# Fitting a minibinder to a DsbA family protein

A binding site that mixes hydrophobic and polar groups poses a chemical problem: the binder must cover the greasy surface without cutting the polar atoms off from hydrogen bond partners. The target here, a DsbA family protein from Enterobacterales, presents such a mixture across several helices and loops. The binder is a 68-residue miniprotein that meets it with strands, a loop and a helix.

Target sequence: MAASGLKVSQQAKTDNAIGFSTGDKPSKSYSPSTDSERIYGNPDAQFYVIEYSDFECPYCKTHFPQMMDLVDSSSGNIAMVFKHVPVHGQSSRTESLASECAAEQGGNPAFYKMARAIFADTRSDGHGLATPLDKLAENNGLDGQRIIECVNAARPSAKIAEDVKEAARLNIQQTPANIVVHGDKSAMVQGSVNGTGLMQMMAQLAQGGEK

Starting binder: MKKWELVAVLLVNVPDKPNRIEYIAYFFQDEDGNSRIEYAQDATEDDLKEFLELIKQFLGIDLELEEN

Structure prediction before any mutation:
């Protein structure tokens, strides 16, 4: 089954430490850019929750609005970042592209409005949206034809590829997966986690920072 | 010293476990543009075809498999 003319290497997986890298090895607080990261909530929040997610995963569908509610109820103390892990084939990839194409039209607010609409509309079984994508976009205040053109051109593909490479480096093996970040410290949980669990992780990180 | 850089990864779900991820293939390039793909032992021909289409769609790189 191996592809002819290609070589195999075993050097790709050397460092999967708890915590994560944003390119430069930070010795300082995590500070995502609003231009390149899909931030929901206060960008100056003291806690971030980074969610690795797949639009076709039924657990992600359930978890996503709960995360937005947590951020909304946090008085600016918690913000969320969305990372793409499209695992259910073309349906997942199309939905990840569509959400990023929404960001092209209206930034992070449009991204999150469209992501919520996609999660609500998908059948969560790998077969994708029940509503045609252009109509779903129009129902959420976007130019549907521009969404279709952007998806067909795969314009935001680099962003999605970077998220997938990050997930691979971190050995993310379940969706959703969440990394709670406080300053230069972090902790990961793979699988659904409720608000109480996330708050306990945040408390643990804040206590570690006092040492 | 020059290294292979990870450029693309093929992910699939585990059958009957829709929240579990399997990493099927990894695409690397070096600074000179040489390409290398690693495959999981259980990667299928359909997985390989999908990965090549993903690479072409996302990166604009047209790779072909040859059977020998």
């Amino acid at each position: 089954m191996a592809a002819s003319g290609l070589k195999v290497s075993q050097q790709a997986k050397t460092d999967n430490a708890i915590g994560f890298s944003t390119g430069d090895k930070p010795s300082k607080s995590y500070s995502p850019s609003t231009d390149s990261e899909r931030i929901y909530g206060n960008p100056d929040a003291q806690f971030y929750v980074i969610e690795y997610s797949d639009f076709e995963c039924p657990y992600c569908k359930t978890h996503f609005p709960q995360m937005m509610d947590l951020v909304d109820s946090s008085s600016g103390n918690i913000a969320m970042v969305f990372k793409h892990v499209p695992v259910h084939g073309q349906s997942s990839r199309t939905e990840s592209l569509a959400s990023e194409c929404a960001a092209e039209q209206g930034g992070n607010p449009a991204f999150y409005k469209m992501a919520r609409a996609i999660f609500a509309d998908t059948r969560s079984d790998g077969h994708g949206l029940a509503t045609p994508l252009d109509k779903l976009a129009e129902n959420n205040g976007l130019d549907g034809q521009r969404i279709i053109e952007c998806v067909n051109a795969a314009r935001p593909s680099a962003k999605i590829a970077e998220d997938v490479k990050e997930a691979a480096r971190l050995n993310i093996q379940q969706t959703p997966a969440n990394i709670v970040v406080h300053g230069d410290k972090s902790a990961m949980v793979q699988g659904s986690v409720n608000g109480t669990g996330l708050m306990q992780m945040m408390a643990q990180l804040a206590q570690g920072g006092e040492k | 010293m020059k290294k292979w850089e990870l450029v693309a990864v093929l992910l699939v779900n585990v059958p009957d476990k829709p929240n579990r991820i399997e990493y099927i293939a990894y695409f690397f390039q070096d600074e000179d543009g040489n390409s290398r793909i690693e495959y999981a032992q259980d990667a299928t021909e359909d997985d390989l075809k999908e990965f090549l289409e993903l690479i072409k769609q996302f990166l604009g790189i047209d790779l072909e498999l040859e059977e020998n």

All structures and binding changes here are a computer model's predictions, not measurements. Each design adds one mutation to the incumbent, the best sequence so far, and is compared with it.

## Isoleucine 21 to tyrosine

Ile21, on the binder's second strand, rests against the target's Val87 and the loop from Ile172 to Thr175, pairing backbone to backbone with Gln173. With tyrosine here, predicted affinity is lower, and the starting binder remains the incumbent. The model cannot place this design reliably, so its contacts are unknown. Possibly the aromatic ring is too large for the space between the target's loops.

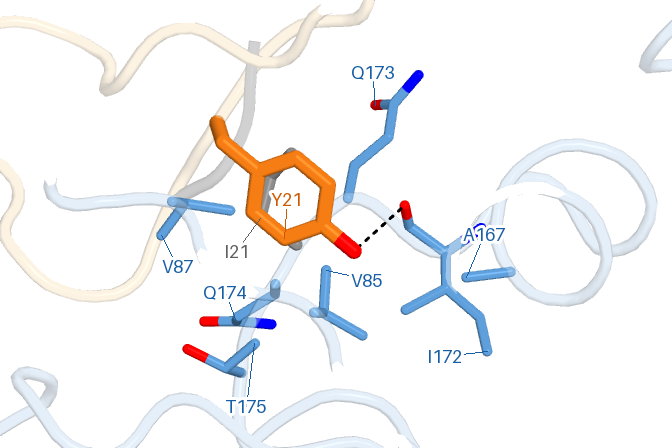
Isoleucine 21 to tyrosine, with the old side chain in gray, the new one in orange, and target residues including Val87, Ile172 and Gln173 in blue. In every panel, a dashed line is a polar contact in that particular model; the text follows the consensus of the predictions, so the two can differ.

## Arginine 20 to aspartate

Arg20, in the binder loop preceding that strand, leans on target Gln174. Aspartate shortens the side chain and reverses its charge. The design is predicted to bind worse and is set aside. No dependable pose emerges, and this mutation alone cannot separate the effects of length and charge.

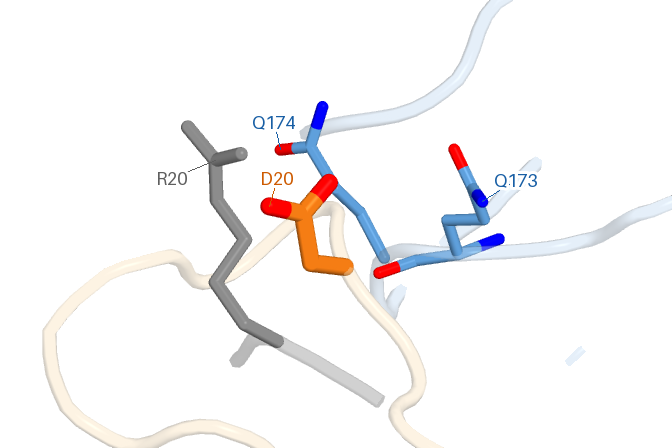
Arginine 20 to aspartate, overlaid on the incumbent's pose beside target Gln173 and Gln174.

## Proline 18 to isoleucine

In the same binder loop, Pro18 touches target Pro58, and its backbone accepts a hydrogen bond from target His88. The isoleucine design scores below the incumbent, so proline stays. The new binding arrangement is uncertain. Because proline's ring restricts the backbone, replacing it may loosen the loop.

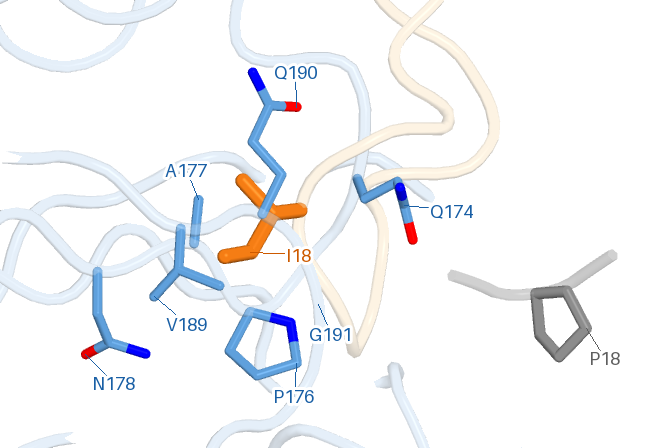
Proline 18 to isoleucine, superimposed on the incumbent's pose, with target residues including Gln174, Pro176 and Gln190.

## Asparagine 13 to isoleucine

Asn13, on the binder's first strand, makes a backbone hydrogen bond with target Val87 and lies against target His88. Isoleucine brings a hydrophobic side chain that branches close to the backbone. Predicted affinity is lower, and the mutation is dropped. The model offers no trustworthy complex to inspect, but that branch could crowd the spot where the two backbones meet.

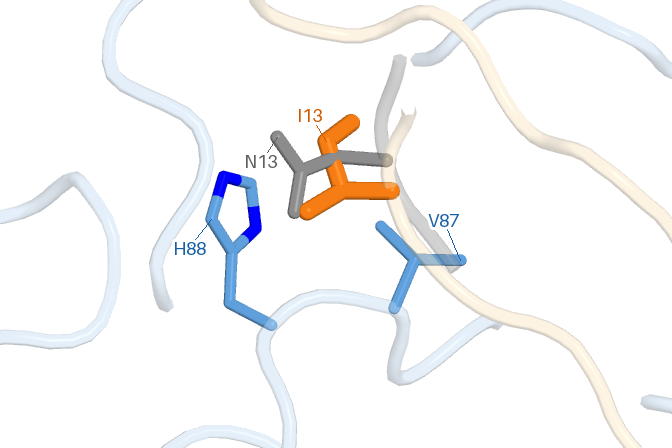
Asparagine 13 to isoleucine, next to target Val87 and His88.

## Proline 18 to aspartate

This design puts a small, charged aspartate in place of binder Pro18, beside the target's Pro58 and His88. It is predicted to bind worse, leaving the incumbent in place, and its pose is unresolved. Since a hydrophobic and a charged replacement both fall short, the loss of proline's ring is a more plausible cause than polarity.

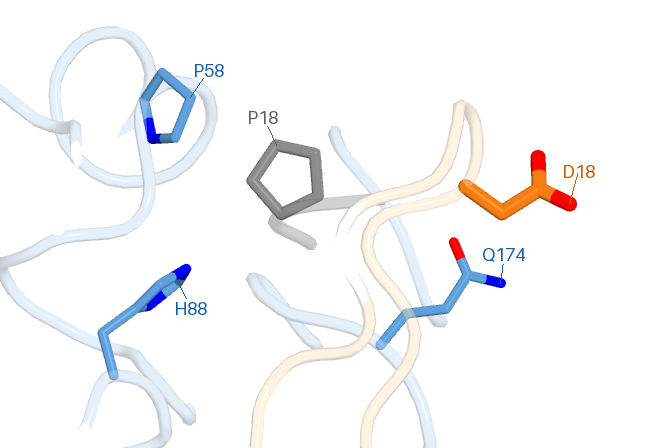
Proline 18 to aspartate, overlaid on the incumbent's pose near target Pro58, His88 and Gln174.

## Asparagine 13 to alanine

Alanine trims binder Asn13, the neighbor of target Val87 and His88, down to a methyl side chain. Predicted affinity is higher, and this design becomes the incumbent.

Ala13 keeps both the backbone bond to Val87 and the contact with His88, so neither requires asparagine's amide. The binder also shifts: its Gln57 gains a hydrogen bond to target Arg93, while its Pro18 leaves target Pro58 and its Ile21 leaves target Gln174. Together with the isoleucine result, this suggests that room is limited at position 13 and that a small side chain lets the binder settle more comfortably.

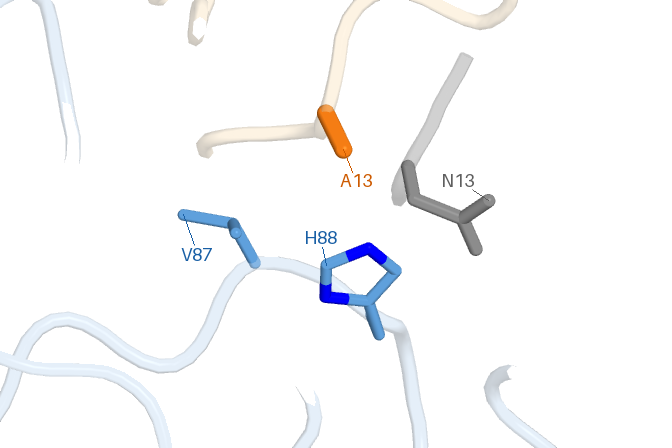
Asparagine 13 to alanine, with target Val87 and His88.

## Phenylalanine 58 to glutamate

Phe58, on the binder's helix, nestles among the target's Arg93, Leu97, Ser157 and Ile160, and its backbone hydrogen bonds to Ser157. With glutamate in its place, the design scores below the incumbent and is not kept.

Glu58 only grazes Arg93 and Ser157. The binder moves, gaining some contacts elsewhere, but target Arg93 loses its salt bridge to binder Glu50 and its hydrogen bond to binder Gln57. A nearby arginine does not guarantee a good home for an acid: this patch probably suits a ring that can cover Leu97 and Ile160.

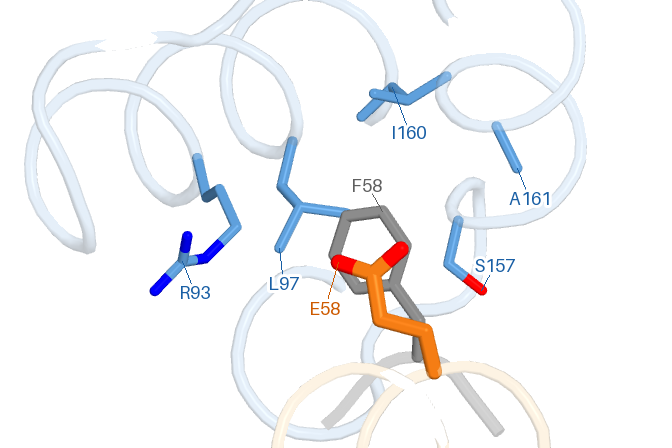
Phenylalanine 58 to glutamate, among target Arg93, Leu97, Ser157 and Ile160.

## Arginine 20 to leucine

Leucine removes the charge from binder Arg20, which lies against target Gln174, while retaining a sizable hydrocarbon chain. Predicted affinity is about the same, and the incumbent keeps its arginine. Leu20 still contacts Gln174, although the bond from binder Gln57 to target Arg93 disappears. A positive charge therefore seems unnecessary here, and aspartate more likely suffers from its short reach or its negative charge.

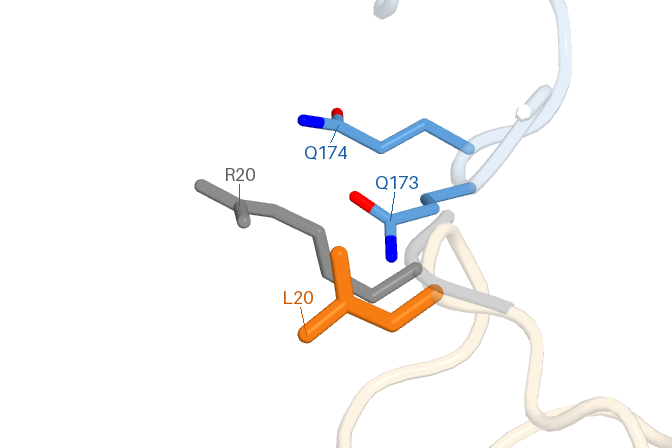
Arginine 20 to leucine, beside target Gln173 and Gln174.

## Valine 7 to leucine

Val7, on the binder's first strand, only brushes the target's Ala161 and Lys165. Leucine is one carbon larger and branches farther from the backbone. This design is predicted to bind better and takes over as the incumbent, carrying both Leu7 and Ala13.

The pose shifts, yet Leu7 touches the same two residues just as lightly. Its contacts do not explain the gain.

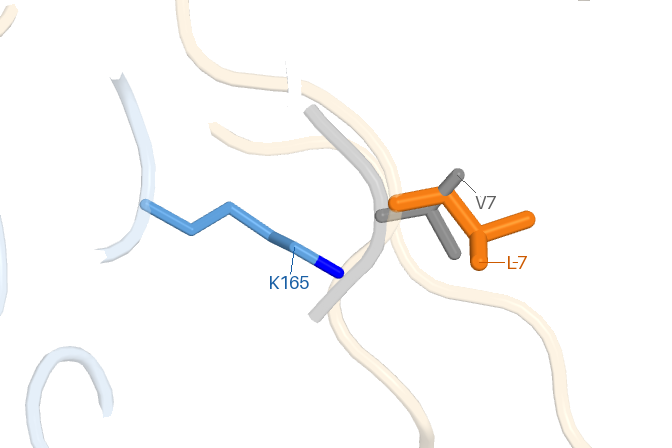
Valine 7 to leucine, near target Lys165.

## Arginine 36 to asparagine

In the incumbent, Arg36 on the third strand makes only glancing contact with the target's Leu6, Lys7 and Lys13. The asparagine design scores about level with the incumbent and is not adopted. Asn36 has no consistent partner on the target, and binder Ile37 stops touching target Leu6. The arginine side chain apparently contributes little in this pose.

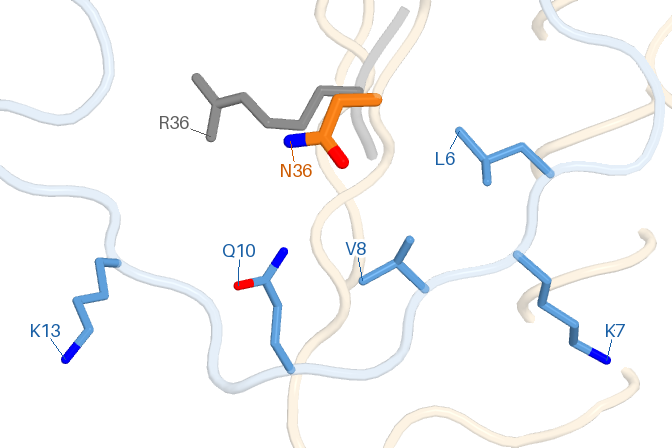
Arginine 36 to asparagine, with target residues including Leu6, Lys7 and Lys13.

## Isoleucine 21 to asparagine

Binder Ile21 now sits against the target's Val87, Ile172 and Gln173. Asparagine is somewhat smaller and much more polar. The mutation lowers predicted affinity, so isoleucine stays.

Asn21 retains the backbone bond to Gln173 and still touches Val87, but it loses Ile172. Binder Leu11 also parts from target Val164. Given the tyrosine result as well, this position appears to suit a medium-sized aliphatic side chain.

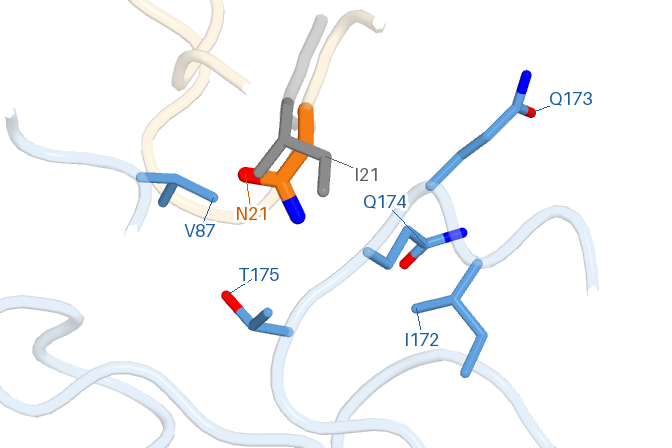
Isoleucine 21 to asparagine, with target Val87 and the stretch from Ile172 to Thr175.

## Glutamate 50 to threonine

From the binder's helix, Glu50 forms a salt bridge with target Arg93. Threonine is shorter and neutral. Predicted affinity is far lower, and the incumbent stands.

Thr50 hardly reaches Arg93. In the shifted pose, binder Gln57 also loses its bond to that arginine, and binder Tyr23 no longer rests on target Ala167. New contacts at binder Ala13 and Pro18 do not compensate. The salt bridge likely helps position the helix, although threonine's weaker preference for helices could matter too.

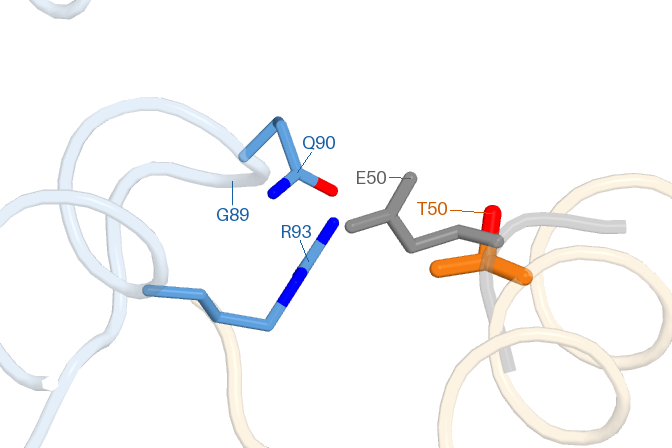
Glutamate 50 to threonine, near target Gly89, Gln90 and Arg93.

## Isoleucine 37 to glutamine

Ile37, on the binder's third strand, touches target Leu6 and shares a backbone hydrogen bond with target Ser9. With a flexible, polar glutamine here, the design is predicted to bind much worse and is discarded.

The model finds no convincing placement for it. The Leu6 contact also vanishes in the Asn36 design at no evident cost, so its loss alone is an unlikely explanation. Isoleucine may additionally steady the strand that pairs with the target's N-terminal segment.

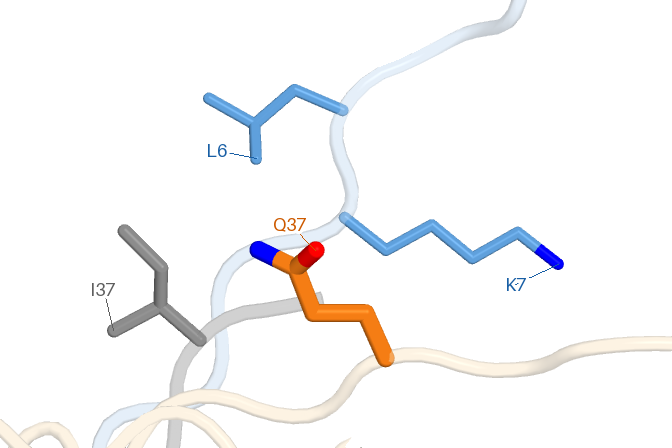
Isoleucine 37 to glutamine, superimposed on the incumbent's pose beside target Leu6 and Lys7.

## Phenylalanine 58 to glutamate, with Leu7 present

Glutamate again replaces binder Phe58, this time in an incumbent that includes Leu7. The ring being removed still covers the target's Arg93, Leu97, Ser157 and Ile160. The design scores far below the incumbent, and phenylalanine is retained.

Glu58 merely skims target Ser157 and Ala161. As the pose changes, binder Ala13 and Pro18 gain contacts, but binder Leu6 loses its backbone bond to target Lys165, and binder Tyr23 and Ile37 lose packing. A penalty in both backgrounds supports the view that the ring anchors the helix.

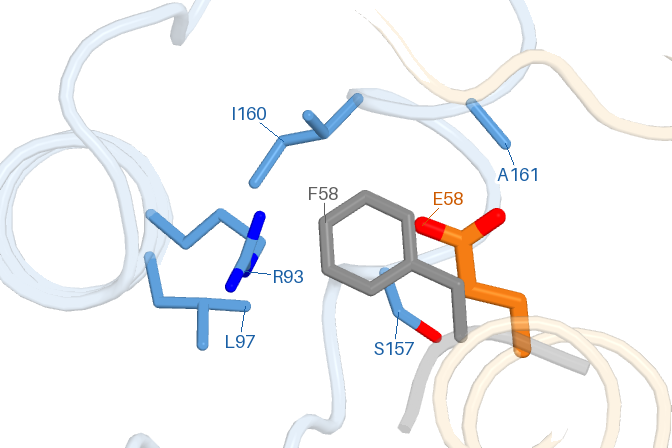
Phenylalanine 58 to glutamate in the binder carrying Leu7, with target Arg93, Leu97, Ser157, Ile160 and Ala161.

## Leucine 11 to proline

Leu11, on the binder's first strand, contacts a hydrophobic cluster of target Val85, Val87 and Val164. Proline substitutes a compact ring and removes the backbone's amide hydrogen. Predicted affinity is far higher, making this design the incumbent.

Pro11 touches the same valines. Nearby, binder Ala13 now packs against Val87 as well, while binder Leu63 loses contact with target Leu6. Proline often disrupts strands, but here it may hold the backbone in a shape that fits the target while preserving the hydrophobic contact.

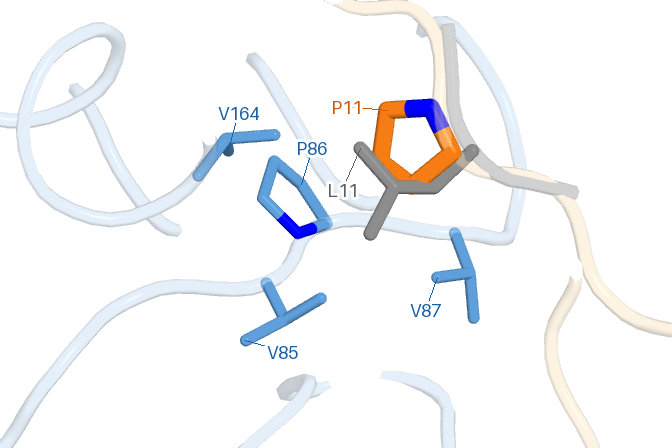
Leucine 11 to proline, with target Val85, Pro86, Val87 and Val164.

## What this target wants from a binder

The best design overall combines valine 7 to leucine, leucine 11 to proline and asparagine 13 to alanine. It is predicted to bind far better than the starting binder, and the model is confident in its interface.

Final binder: MKKWELLAVLPVAVPDKPNRIEYIAYFFQDEDGNSRIEYAQDATEDDLKEFLELIKQFLGIDLELEEN

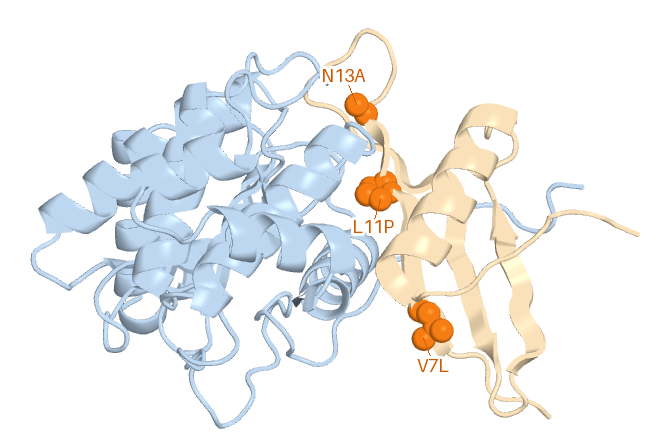
The final complex, with the target in pale blue, the binder in pale orange and the side chains that differ from the start as orange spheres.

Along the binder's first strand, the predictions favor compact nonpolar residues: proline at 11 against the target's valines, and alanine at 13, where the backbone pairs with target Val87. Leucine is preferred to valine at 7, for reasons the contacts leave open. On the helix, they favor an aromatic ring at 58 over target Leu97 and Ile160, and a glutamate at 50 that reaches target Arg93.

Isoleucine is favored at binder positions 21 and 37, and proline at 18. Binder Asn19 and Tyr23 supply further hydrogen bonds in the final model, but no design tests them. Positions 20 and 36 look more tolerant, accepting leucine and asparagine respectively.

The predictions argue against acids at 18, 20 and 58, a bulky branched residue at 13, a large ring at 21, polar amides at 21 or 37, and a short neutral residue at 50. Overall, they favor a binder that covers the target's hydrophobic patches with closely sized side chains while preserving the backbone hydrogen bonds and the salt bridge to target Arg93.